Student: The target is a nuclear transport factor 2 family protein from Rhodohalobacter: MKKLTWFLLILLSTSPIMAQSFEESMDESDDVRETIMTLFEGMESADGDVLRSVLDENATLHTVKSTETGTELDETDISSFIESVEGSEPGTLIEEILYISVNVDGDLATAWMDYHFYRGVEFSHCGVNSMNLIRKAGEWKIFSIVDTRRTEDCME

The starting design is an 81-residue minibinder: MSNLSELFEEFLEKVGETRELMEELKELYAQFEASEDPEEKRELAEQILQVLNAITKVGVYSFEDRDYMKEVYKIIQEVLN

A model of the two together, with the target as the first chain:
Amino acid sequence: MKKLTWFLLILLSTSPIMAQSFEESMDESDDVRETIMTLFEGMESADGDVLRSVLDENATLHTVKSTETGTELDETDISSFIESVEGSEPGTLIEEILYISVNVDGDLATAWMDYHFYRGVEFSHCGVNSMNLIRKAGEWKIFSIVDTRRTEDCME
Amino acid sequence: MSNLSELFEEFLEKVGETRELMEELKELYAQFEASEDPEEKRELAEQILQVLNAITKVGVYSFEDRDYMKEVYKIIQEVLN
């Protein structure tokens, strides 16, 4: 009853405004999603130029780690990260994104996503990526990546 | 386990909402494809659009969901215009 009633009310609200809303919502977040996907494609292809095309020059990478003595925040230098990717064999660094949430406010975007990381075909770890992006001259760039890492309780 | 549930509870709820809406979307689209009645197709396209908007409002969907949604939207636009 509730589901049917809900759908009936929605059926009465057709308009070009609704079509425009979907297109605007997808356009607003889709470029951000594409930028993030490009990062992971660059990792898999071991292509540092692709990574540089979507990372802000001042981008930061941190990992939140839980240890027996407490929580630590580790930083990886972005240039060291890029060099590590460039030094890998293509097809080795595979980050599989499961579900992703993107929010946009003007030239700022945030993203939250579950991931599984593989080295080739071997599972390495899973976790969350939290990202911040900035739009400069019409292009989105990732300027902050924070991840967690674990081997249990992965999203399926 | 408790840490995972606290950090991801809202996100996981939205994943579940999206999975249900994606099932609904696929069912409506199958009916849309099977219909040969122009008025019925327009009514189904309107319902499909409402589900598409609901998914974007949830704001959590996979890259595969995104590609499917964009393809469906492109197709139903021809009927809604």

Where do they meet?

Tutor: The binder's second and third helices lie against a helical stretch of the target that includes M18, F22, M26 and R33. Its first helix and the loop around position 61 meet the target's strands near Y99. None of these binders has been made or tested, so structures and outcomes alike are computed.

Student: What is the prediction for complex formation with F8D?

Tutor: It is predicted to be favoured, and this mutant becomes the parent, the design that further substitutions build on. In the binder's first helix, F8 only grazes target W112 and D114, so the ring probably contributes little. The aspartate sits near target D114, a like charge, and the contacts do not readily explain the gain.

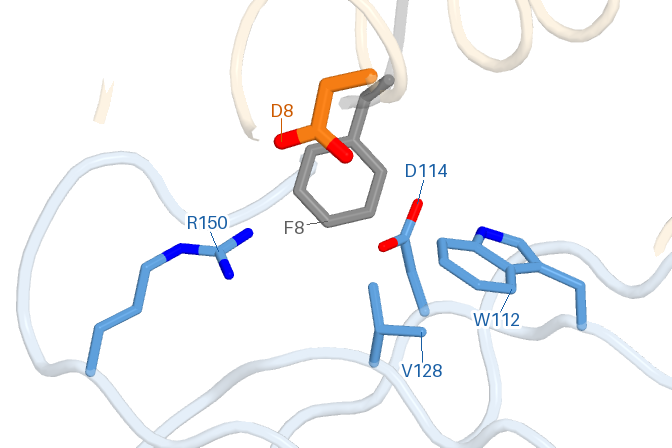
F8D beside target W112, D114, V128 and R150, with the old side chain gray, the new one orange and target residues blue. Throughout, dashed lines are the polar contacts of just the one model drawn; some don't hold up in repeat predictions, and the text doesn't count them.

Student: Does T56M+Q77I compromise recognition of the target?

Tutor: No, predicted recognition improves, and both substitutions are kept. In the second helix, T56 rests against target F22 and S25, and the longer methionine also reaches M26. In the third, Q77I trades a hydrogen bond to target E23 for a light touch on A19. Better coverage of the nonpolar patch is a plausible cause, though the two effects cannot be separated here.

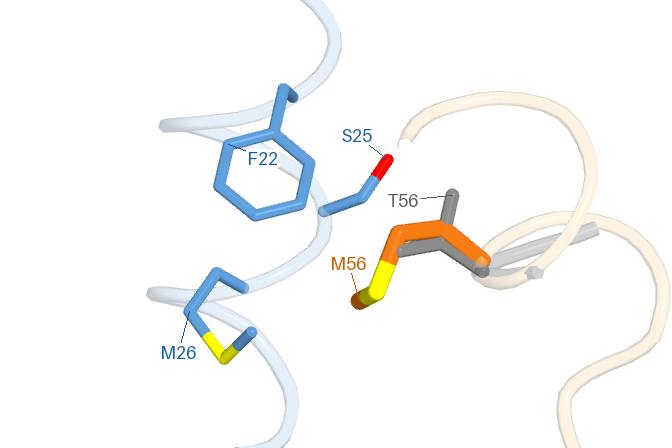
T56M with target F22, S25 and M26.

Student: What verdict would you give M56L for binding the target?

Tutor: Unfavourable; predicted binding goes down, so the parent keeps M56. Leucine still meets target F22 and M26 but loses S25, and binder N53 loses a hydrogen bond to target S21. Both side chains are nonpolar, which suggests that methionine's flexible, unbranched shape matters.

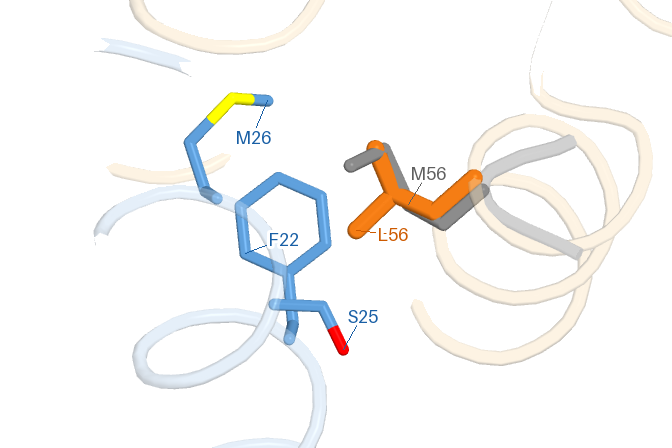
M56L with target F22, S25 and M26.

Student: Does L80A reduce the binder's affinity?

Tutor: No, modelled affinity seems steady, and the parent stays as it is. L80, near the end of the third helix, leans on target S15, which alanine only brushes. This peripheral contact appears to add little.

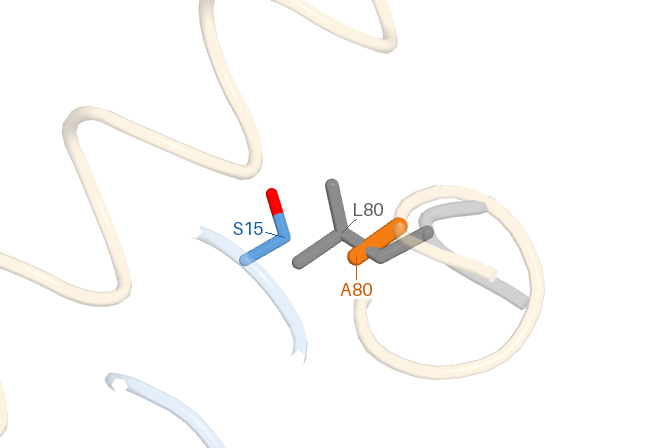
L80A with target S15.

Student: What does N53K do to the strength of the complex?

Tutor: It is predicted to weaken it greatly, and N53 stays. From the second helix, this asparagine hydrogen-bonds to target S21 and to the backbone of M18 and F22. Lysine lies against M18 and F22 but makes none of those bonds. A short amide can both donate and accept hydrogen bonds, an arrangement that a long, charged side chain probably cannot reproduce.

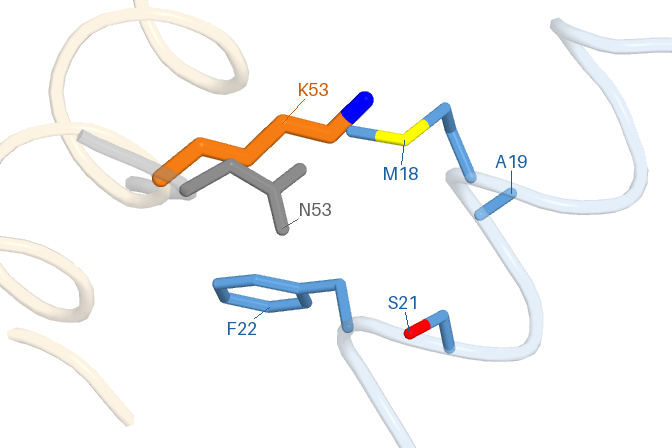
N53K with target M18, A19, S21 and F22.

Student: How should F11P+R42L+E46A+Y73L affect complex formation?

Tutor: It is predicted to be strongly disfavoured, so the mutant is dropped. Binder F11 spans target Y99, S101, W112 and M155; proline loses them all and may also distort the first helix. In the second helix, E46A removes a hydrogen bond to target S15, while R42L adds contact with target L12. In the third, Y73L keeps contact with target F22 and E23 but gives up hydrogen bonds to E23 and the A19 backbone. Any of these losses could contribute.

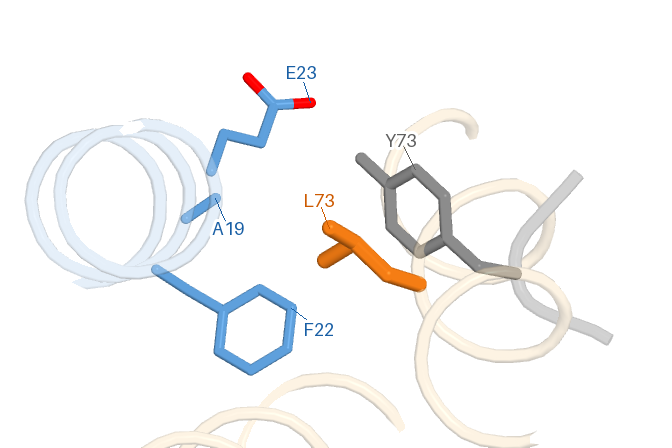
Y73L with target A19, F22 and E23.

Student: Is recognition compromised by E46D+L49M+M56L+V60I?

Tutor: Yes, severely in the prediction, and none is kept. The local changes look mild: D46 retains the hydrogen bond to target S15, M49 shifts from target S15 toward F22, L56 keeps methionine's partners, and I60 in the loop adds target S101. M56L is already unfavourable alone, and the bond from binder N53 to target S21 again disappears, but the contacts do not fully explain so large a drop.

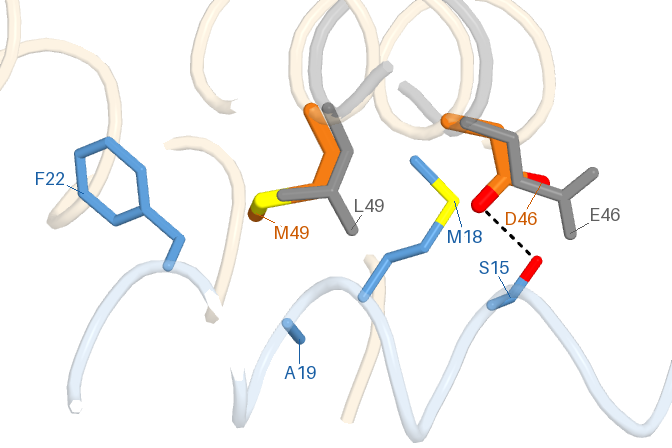
L49M and E46D with target S15, M18, A19 and F22.

Student: What is your verdict on Y29F+V60A+Y61F+S62T?

Tutor: Favourable; computed binding goes up, and this is the new parent. In the binder loop, Y61F gives up hydrogen bonding to target R33 but keeps its ring against that residue and its backbone paired with target I100. S62T adds target L98 to its contact with Y99, whereas V60A draws back from Y99. The backbone of binder G59 now bonds to target R33 and S101, and binder T18 meets target Y99. Binder position 29 has no stable contact either way. The loop may be seating better, but no single substitution can take the credit.

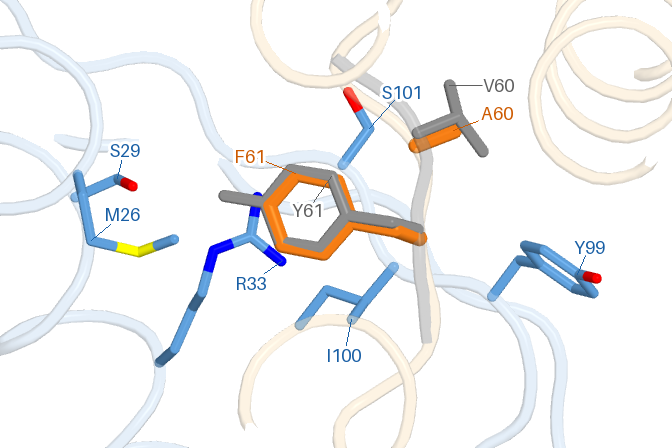
Y61F and V60A with target M26, S29, R33, Y99, I100 and S101.

Student: Does N53F+K70A reduce affinity?

Tutor: Yes, predicted affinity falls sharply, and the parent stands. Phenylalanine touches target M18, but its ring cannot replace the hydrogen bonds of N53. In the third helix, K70A removes a salt bridge to target D30 and contact with M26. The result agrees with N53K, although losing the lysine may also matter.

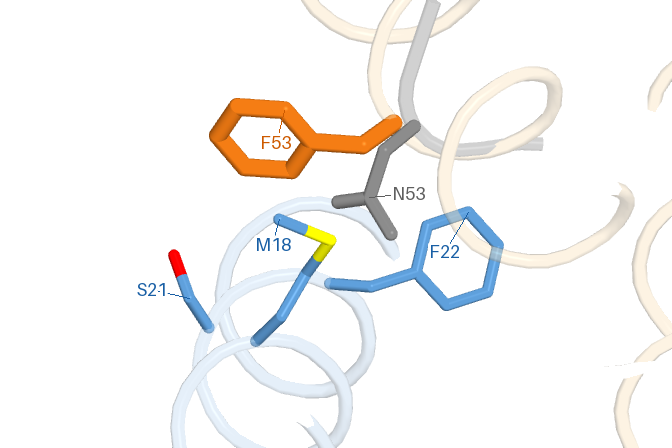
N53F with target M18, S21 and F22.

Student: What does F61S+K70R do to the strength of the complex?

Tutor: It weakens the modelled complex, so neither is adopted. S61 preserves the backbone pairing with target I100 but has no ring to lay against R33. R70 keeps lysine's contacts with target M26 and D30, while binder R66 loses its salt bridge to target E34. The missing ring seems the likelier cause, though it is not isolated.

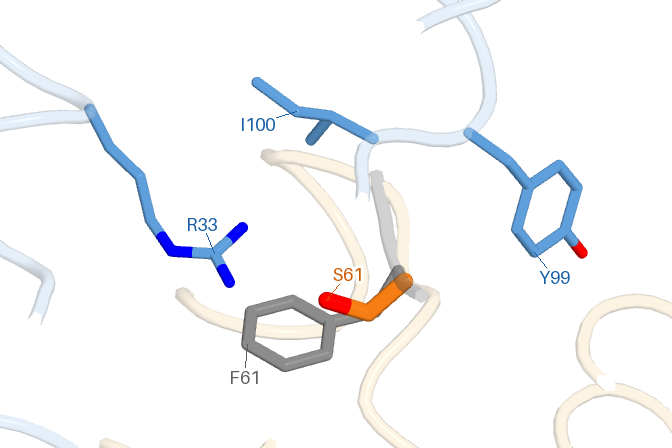
F61S with target R33, Y99 and I100.

Student: Does L4M+M56R compromise recognition?

Tutor: Yes, recognition is expected to suffer badly, and the parent is unchanged. R56 gains a hydrogen bond to target S25 but loses M26, and binder N53 lets go of target S21. Near the binder's N terminus, L4M loses only a faint contact with target D153. Placing a charge on the nonpolar patch is probably the greater cost.

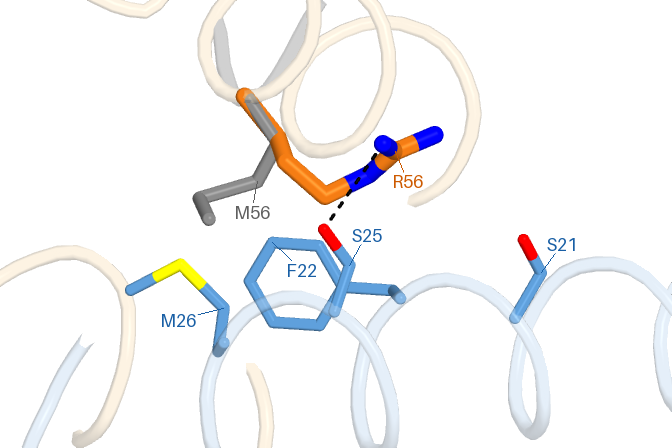
M56R with target S21, F22, S25 and M26.

Student: How would you judge V15A+Y73G for binding?

Tutor: Unfavourable; predicted binding goes down, and the mutant is set aside. In the first helix, A15 still reaches target Y99, as valine does. Glycine at 73 loses the tyrosine's contacts with target A19 and E23, including the hydrogen bond, and scarcely reaches F22. That loss, perhaps with glycine loosening the helix, could explain the decline.

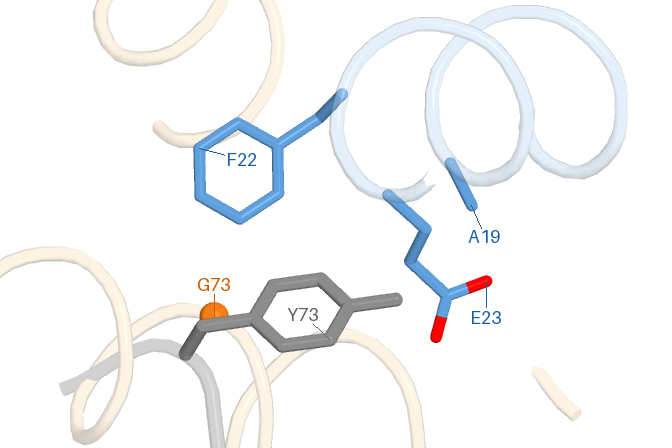
Y73G with target A19, F22 and E23.

Student: Does L4I+T18R+M56Q+Y73K lower affinity?

Tutor: Yes, computed affinity drops steeply, so none carries forward. The mutant cannot be placed reliably on the target, leaving its contacts unknown. In the parent, L4 skims target D153, T18 touches target Y99, and M56 and Y73 both lie against target F22. Polar or charged replacements may suit those aromatic surfaces poorly.

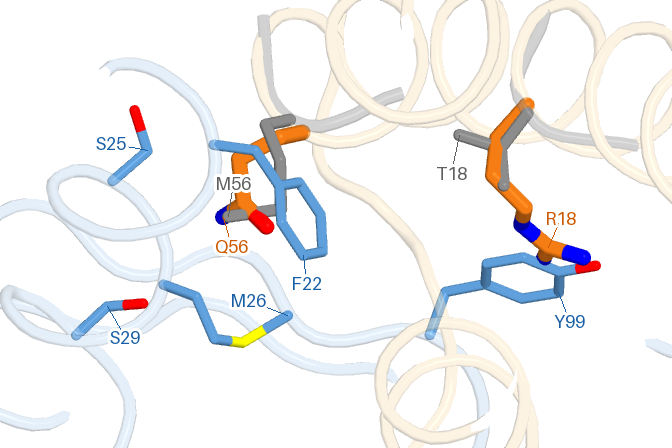
M56Q and T18R laid onto the parent's pose, with target F22, S25, M26, S29 and Y99.

Student: How does L52K+L80Q change the strength of the complex?

Tutor: It is predicted to weaken it greatly, and the parent is retained. Here too, the binding geometry is uncertain. In the parent, L52 in the second helix sits against target F22, and L80 against target S15. Since position 80 tolerates alanine, suspicion falls mainly on a lysine beside the F22 ring.

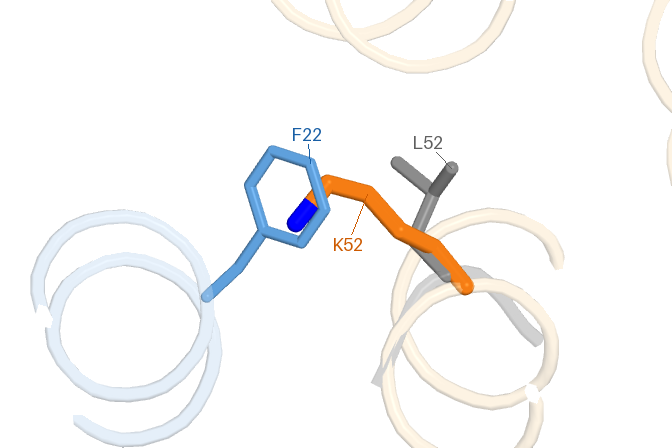
L52K laid onto the parent's pose, with target F22.

Student: What do you predict for complex formation with L52V?

Tutor: It is predicted to be strongly disfavoured, so L52 stays. Valine still touches target F22, but hydrogen bonds vanish from binder E46, N53 and G59 to target S15, S21 and S101, respectively. Valine is shorter and less suited to helices, so it may alter how the whole helix sits.

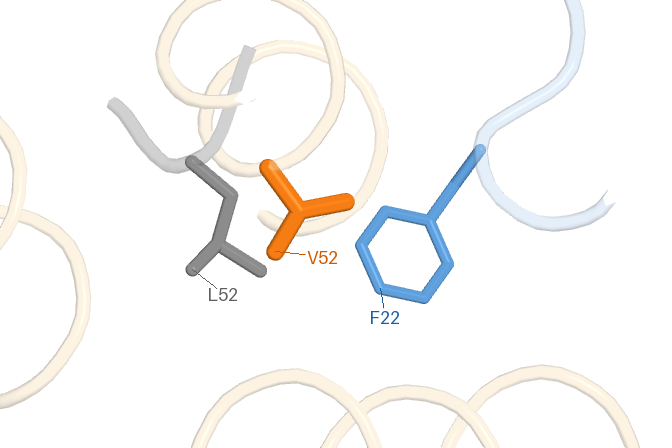
L52V with target F22.

Student: Does V15N+F61Y compromise recognition?

Tutor: Yes, predicted recognition is much poorer, and neither is kept. N15 still contacts target Y99, and Y61 keeps the phenylalanine's contacts while adding a hydrogen bond to target R33. Because earlier parents carry Y61, a polar asparagine against the Y99 ring may be the larger problem, but the contacts leave this unresolved.

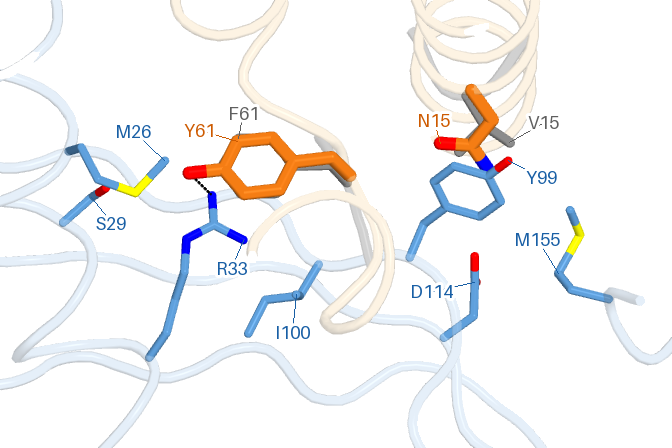
F61Y and V15N with target M26, S29, R33, Y99, I100, D114 and M155.

Student: Which design comes out best overall?

Tutor: The one carrying F8D+Y29F+T56M+V60A+Y61F+S62T+Q77I, which is predicted to bind far better than the start: MSNLSELDEEFLEKVGETRELMEELKELFAQFEASEDPEEKRELAEQILQVLNAIMKVGAFTFEDRDYMKEVYKIIIEVLN

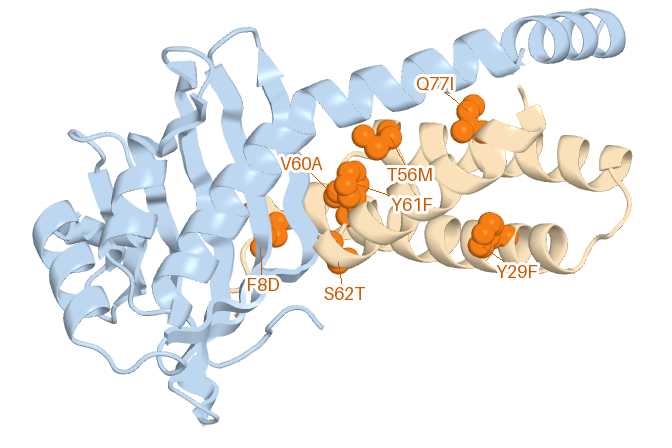
The final complex, with the target pale blue, the binder pale orange and side chains that differ from the start as orange spheres.

Student: What does this target want from a binder?

Tutor: The predictions favour a close fit around target F22. The clearest evidence, from single substitutions, supports binder L52 for nonpolar fit, N53 for hydrogen bonds to the target helix, and M56 for flexible reach. Aspartate is preferred to phenylalanine at binder position 8, for unclear reasons, and position 80 tolerates alanine.

Combined substitutions give less certain support to binder Y73 beside target F22 and E23, a positive residue at 70 facing target D30, and nonpolar F11 and V15 over target Y99. The favoured binder loop has A60, F61 and T62, with its ring against target R33 and its backbone paired with I100.

The predictions argue against bringing positive charge close to target F22, or replacing the binder's contacting aromatics with proline, glycine or serine. Even conservative changes deserve caution at positions 52 and 56, where shape appears to matter along with hydrophobicity.